# Side-chain swaps in a minibinder against thiamine pyrophosphokinase

The target was thiamine pyrophosphokinase from Glomeromycetes.

Target sequence: MEVVTFNWKFTEFLNKKDHFKGSPYILIILNQPIQYPNDIFHTLWENAYLRICADGGANHLYDEFKGIYIPHYIKGDLDSLRDDVRHFFNSQGTVIQLESGQESTDFMKCIDLISIKEKEEEKSSKYDVLAIGAFGGRFDQIMSNIHYLYKLKDERKIYLLSEKNLAFLLDKGKHNILCDREIEGPVCGILPIGVQSAILTTTGLKWNMTNVTSSFGVMVSTSNILINDVITIETDVPVIWTVELQFK

Starting binder sequence: MTAEEILANLRRIAARLDEGIELNARTGGERWLDLAMKDIRRRTQAVIEMAERYIATGGGENPAEAFQAISNRYEVLLRLADELVDEVERRARQ

All structures and binding changes here were computed rather than measured, and reflect how a structure prediction model judged each variant's interface.

## Along binder helices 2 and 3

The first design swapped S to R at position 71, in binder helix 3, where the serine had no steady contact with the target. By the model, it was about as likely to bind as the starting binder, which remained the incumbent, the best design so far. The arginine found no partner either, so its extra length and charge probably had nothing to act on.

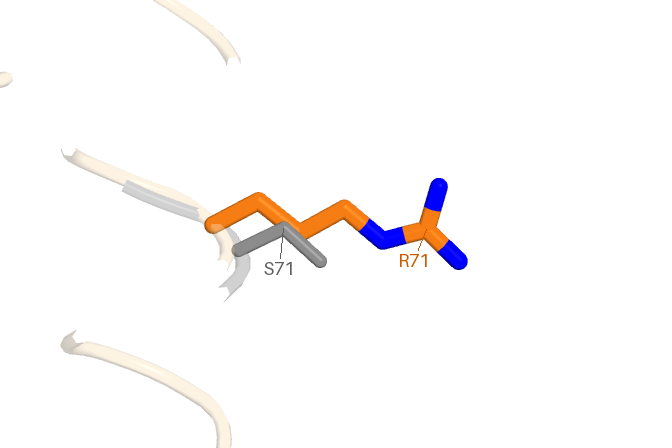
S to R at position 71, with the old side chain gray and the new one orange; target residues, blue in close-ups, are too distant to appear here. Only one of the repeated predictions is pictured each time, with dashes for its possible hydrogen bonds; only those that persist from model to model count as bonds in the text.

Next came R to D at position 31, in helix 2. The arginine had formed a salt bridge with target D39, but also lay against target K16, another positive charge. The model found this design more likely to bind, and it became the incumbent. Binder D31 made no lasting contact, while neighboring W32 gained packing against target F65 and I68 and a hydrogen bond to target Y69. Relief from charge repulsion, along with a better-seated W32, may have outweighed the lost salt bridge.

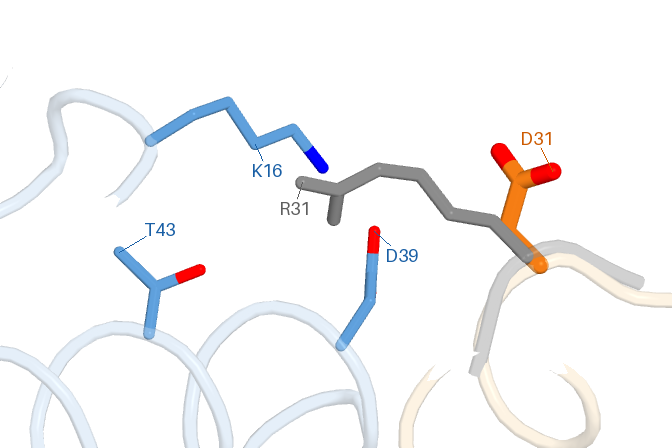
R to D at position 31, with target K16, D39 and T43.

Two turns along the helix, the swap was D to Y at position 39. The binder's aspartate had sat near the similarly charged target E46. Predicted binding became more likely, and the tyrosine was carried forward. It rested against target H42, E46, I68 and Y69 and hydrogen-bonded to target W45, although binder W32 lost its hydrogen bond to target Y69. The gain plausibly came from replacing a repelled acid with a ring broad enough to reach both a helix and a loop of the target.

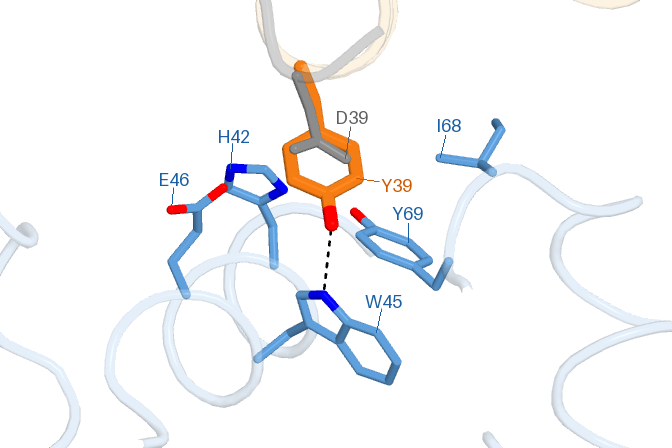
D to Y at position 39, among target H42, W45, E46, I68 and Y69.

## Facing the target loop around I68

One design combined I to Y at position 40 with L to I at position 80. Binder I40 had touched target I68, and binder L80, in helix 3, had touched target G67 and I68. The pair was far less likely to bind, by the model, and was dropped. Both new residues still met target I68, and Y40 added a hydrogen bond to its backbone. However, target G67 lost its packing with position 80 and its hydrogen bond from binder R43. A poorer fit along the loop may explain the loss, but neither swap was tested alone.

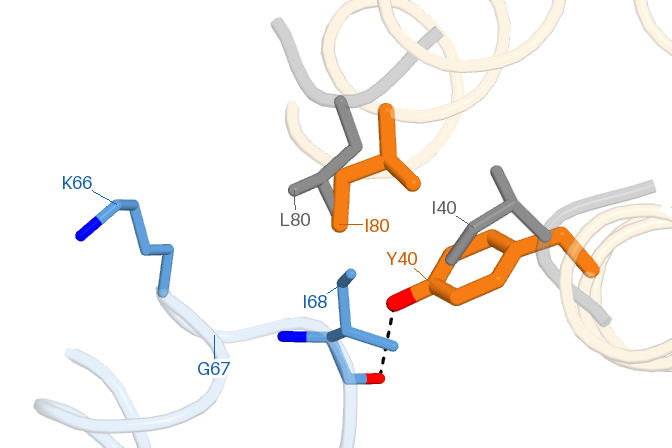
I to Y at position 40 and L to I at position 80, beside target K66, G67 and I68.

Another paired R to P at position 73 with L to F at position 80. Binder R73 had leaned on target Q92 and hydrogen-bonded to its backbone, while L80 had lain against target G67 and I68. The model rated binding much less likely, and the incumbent stood. The binder could not be placed reliably, leaving its new contacts unknown. Proline lacks the backbone NH that a helix needs, and phenylalanine could have crowded the loop, so either might have been responsible.

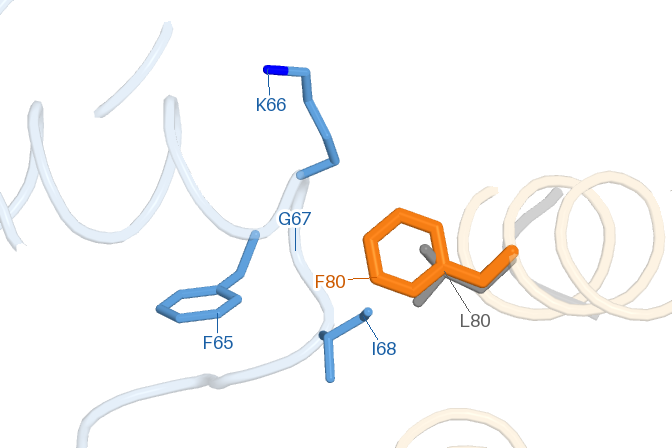
L to F at position 80, overlaid on the incumbent's pose, with target F65, K66, G67 and I68.

The following design swapped R to A at position 43 and L to Y at position 80. Binder R43 had hydrogen-bonded to the backbones of target G67 and I68, the residues L80 touched, and had also packed against target I70. This design was far less likely to bind in the prediction, and neither swap was kept. No dependable arrangement of the complex emerged. Alanine's side chain cannot make arginine's hydrogen bonds, though the bulky tyrosine may have contributed too.

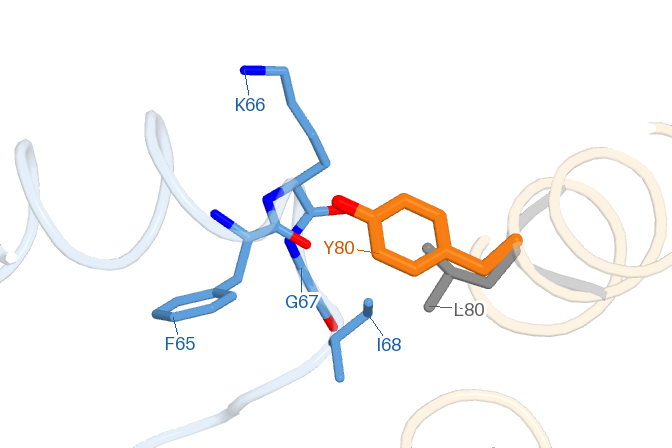
L to Y at position 80, superimposed on the incumbent's pose, near target F65, K66, G67 and I68.

A single swap, R to V at position 43, then replaced the same arginine that held target G67, I68 and I70. The modelled likelihood of binding fell steeply, so R43 stayed. Again the model could not settle where the binder sat, and this time position 43 alone accounted for it. Valine is short and nonpolar, and presumably could not stand in for a long side chain donating hydrogen bonds to backbone carbonyls.

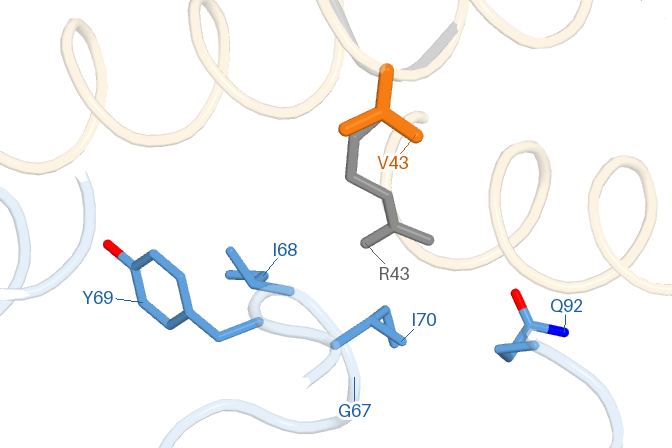
R to V at position 43, laid onto the incumbent's pose, with target G67, I68, Y69, I70 and Q92.

## Near target N38 and outside the contact surface

I to V at position 13 came together with W to Y at position 32. Binder I13, in helix 1, had no regular target partner, whereas W32 had touched target N38, F65, I68 and Y69. By the model, the result was more likely to bind, and both swaps entered the incumbent. Binder V13 stayed out of contact, and Y32 kept the packing on target N38 and hydrogen-bonded to target Y69. A smaller, more polar residue may have suited this site, but an indirect effect of V13 on the binder's fold could not be excluded.

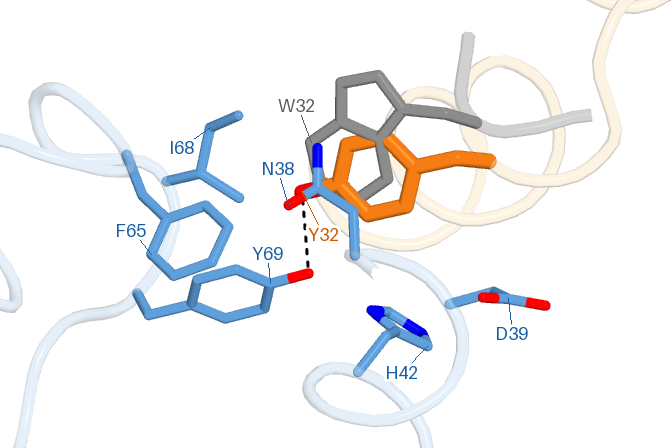
W to Y at position 32, with target N38, D39, H42, F65, I68 and Y69.

In helix 3, L to E at position 78 changed a residue with no consistent target contact. The predicted chance of binding was essentially unchanged, and the leucine was retained. The glutamate did not engage the target either, which probably explains why so large a chemical change mattered so little.

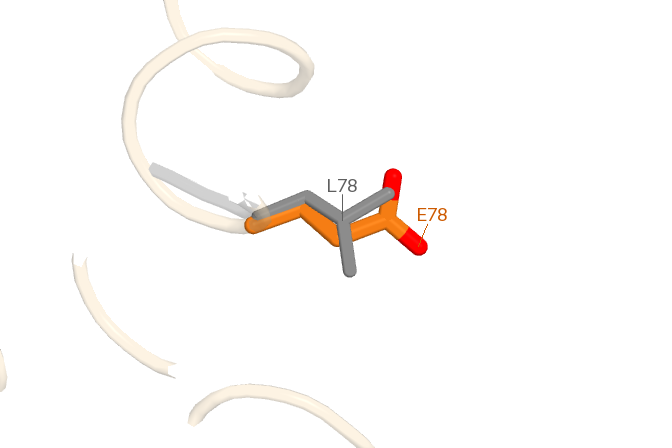
L to E at position 78, with no target residue near enough to draw.

The swap of P to D at position 63 lay early in the same helix, where the proline had no steady hold on the target. The model judged it about equally likely to bind, leaving the incumbent in place. The aspartate likewise made no stable contact, and its charge was presumably too remote to matter.

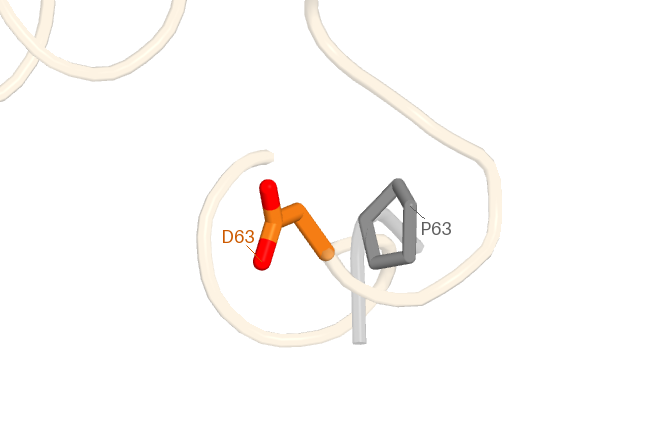
P to D at position 63, with no target residue within drawing range.

## Across the target's helices and the adjoining loop

A further design joined R to T at position 43 with R to Q at position 73. Binder R43 had engaged target G67, I68 and I70, and binder R73 had engaged target Q92. Binding was much less likely, by the model, and both arginines were kept. The binder adopted a different pose, with T43 and Q73 against target I68 and Q73 hydrogen-bonded to the backbone of target K66. Given the valine result, losing R43 could have been enough, so the effect of Q73 remained unresolved.

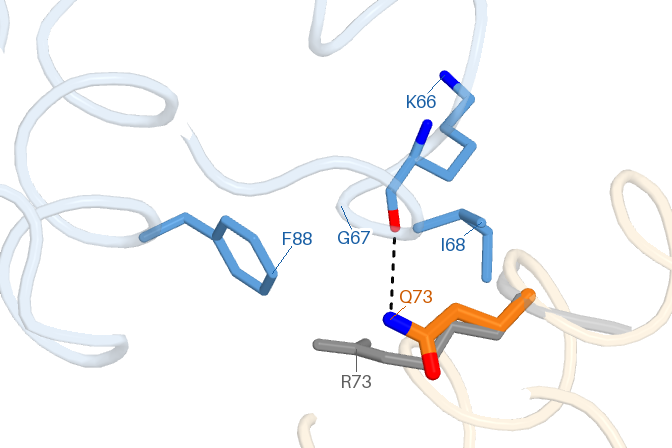
R to Q at position 73, with the incumbent laid onto this design's pose, near target K66, G67, I68 and F88.

Then came Y to E at position 39. In the incumbent, this tyrosine lay against target H42, W45, E46, I68 and Y69 and hydrogen-bonded to W45. The design came out less likely to bind in the model and was set aside. Binder E39 touched only target I68 and Y69. Binder R43 gained a hydrogen bond to target Q92, but binder Y32 and R79 lost theirs to target Y69 and K66, and binder L80 lost contact with target G67. Both acids tried here fared worse than tyrosine, suggesting that this partly aromatic patch beside target E46 preferred a neutral ring.

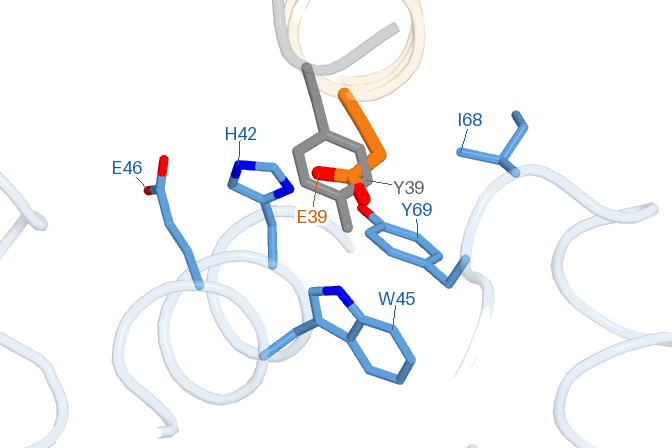
Y to E at position 39, among target H42, W45, E46, I68 and Y69.

V to A at position 76 shortened a helix 3 residue that had rested on target F88 and Q92. Modelled binding was about as likely as before, and the incumbent kept its valine. The alanine still reached F88 but no longer Q92, so that extra packing apparently contributed little.

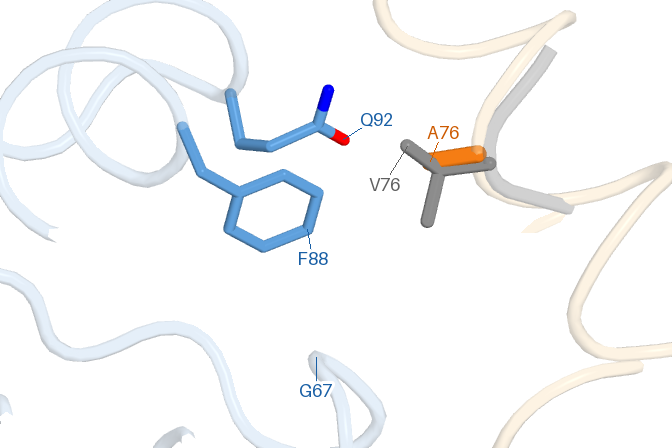
V to A at position 76, with target G67, F88 and Q92.

In helix 2, Y to N at position 32 replaced the ring that touched target N38 and hydrogen-bonded to target Y69. The model saw no real difference in the likelihood of binding, and Y32 stayed. The asparagine kept the N38 contact without the hydrogen bond. Binder L35 also picked up target N38, while binder Y39 and L80 lost packing on target W45 and G67, respectively. Neither the ring at position 32 nor its bond to Y69 therefore seemed necessary.

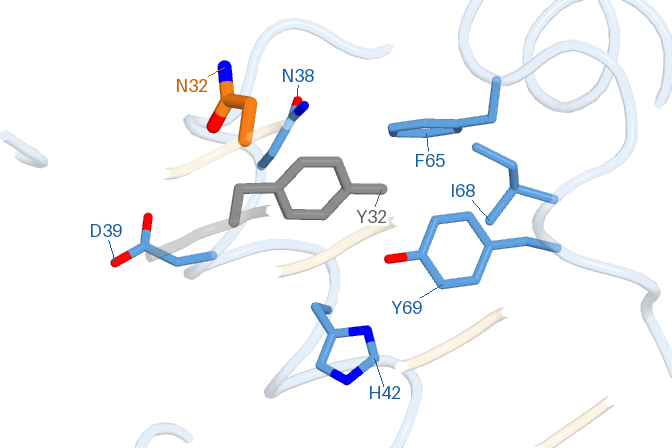
Y to N at position 32, with target N38, D39, H42, F65, I68 and Y69.

R to M at position 43 put a long, uncharged side chain where arginine had bonded to the backbones of target G67 and I68 and touched target I70. By the model, this design was far less likely to bind, and it was not adopted. The binder sat differently, with M43 contacting only target I68. Length alone was apparently insufficient, which pointed to arginine's hydrogen-bonding tip as the important feature.

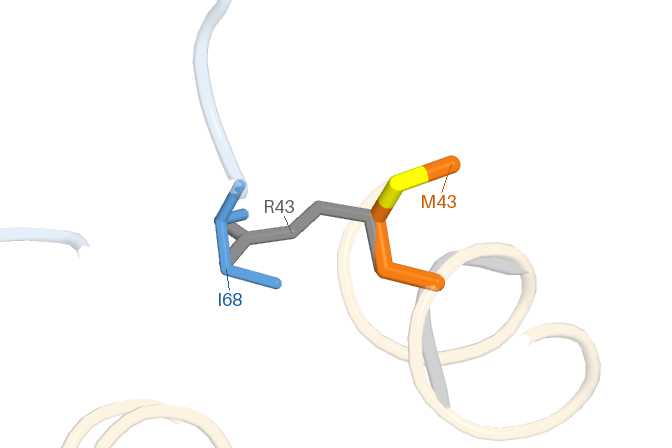
R to M at position 43, with the incumbent laid onto this design's pose, beside target I68.

## The whole interface

The best design carried four swaps: I to V at position 13, R to D at position 31, W to Y at position 32 and D to Y at position 39. The model placed it with confidence and found it far more likely to bind than the starting binder.

Final binder sequence: MTAEEILANLRRVAARLDEGIELNARTGGEDYLDLAMKYIRRRTQAVIEMAERYIATGGGENPAEAFQAISNRYEVLLRLADELVDEVERRARQ

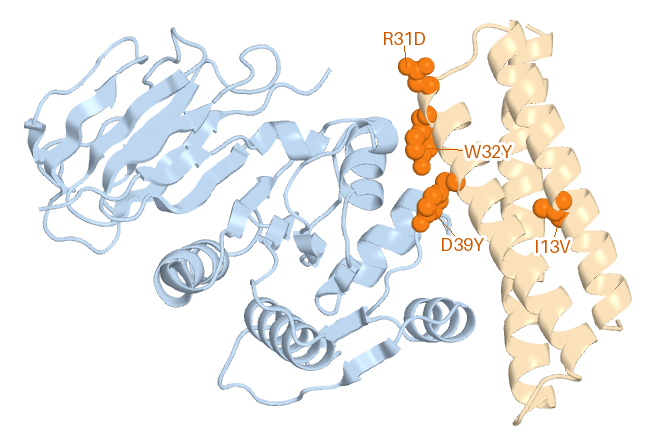
The final complex, with the target pale blue, the binder pale orange and the side chains that differ from the start as orange spheres.

The predictions favored a binder that held the target's K66 to I70 loop with helices 2 and 3. The clearest preference was for arginine at binder position 43, hydrogen-bonded to the loop backbone, since every design without it fared far worse. At position 39 they favored tyrosine, spanning the loop and the target helix bearing H42, W45 and E46. Keeping binder I40, R73 and L80 looked prudent, although these were changed only in paired swaps. Binder L35, R42, N72 and R79 also made contacts, including a salt bridge from R42 to target E46, but were never varied.

Position 32 accepted tyrosine or asparagine, position 76 accepted valine or alanine, and single swaps outside the contact surface changed little. The predictions argued against replacing binder R43 and against placing like charges together, whether an arginine at position 31 beside target K16 or an acid at position 39 near target E46.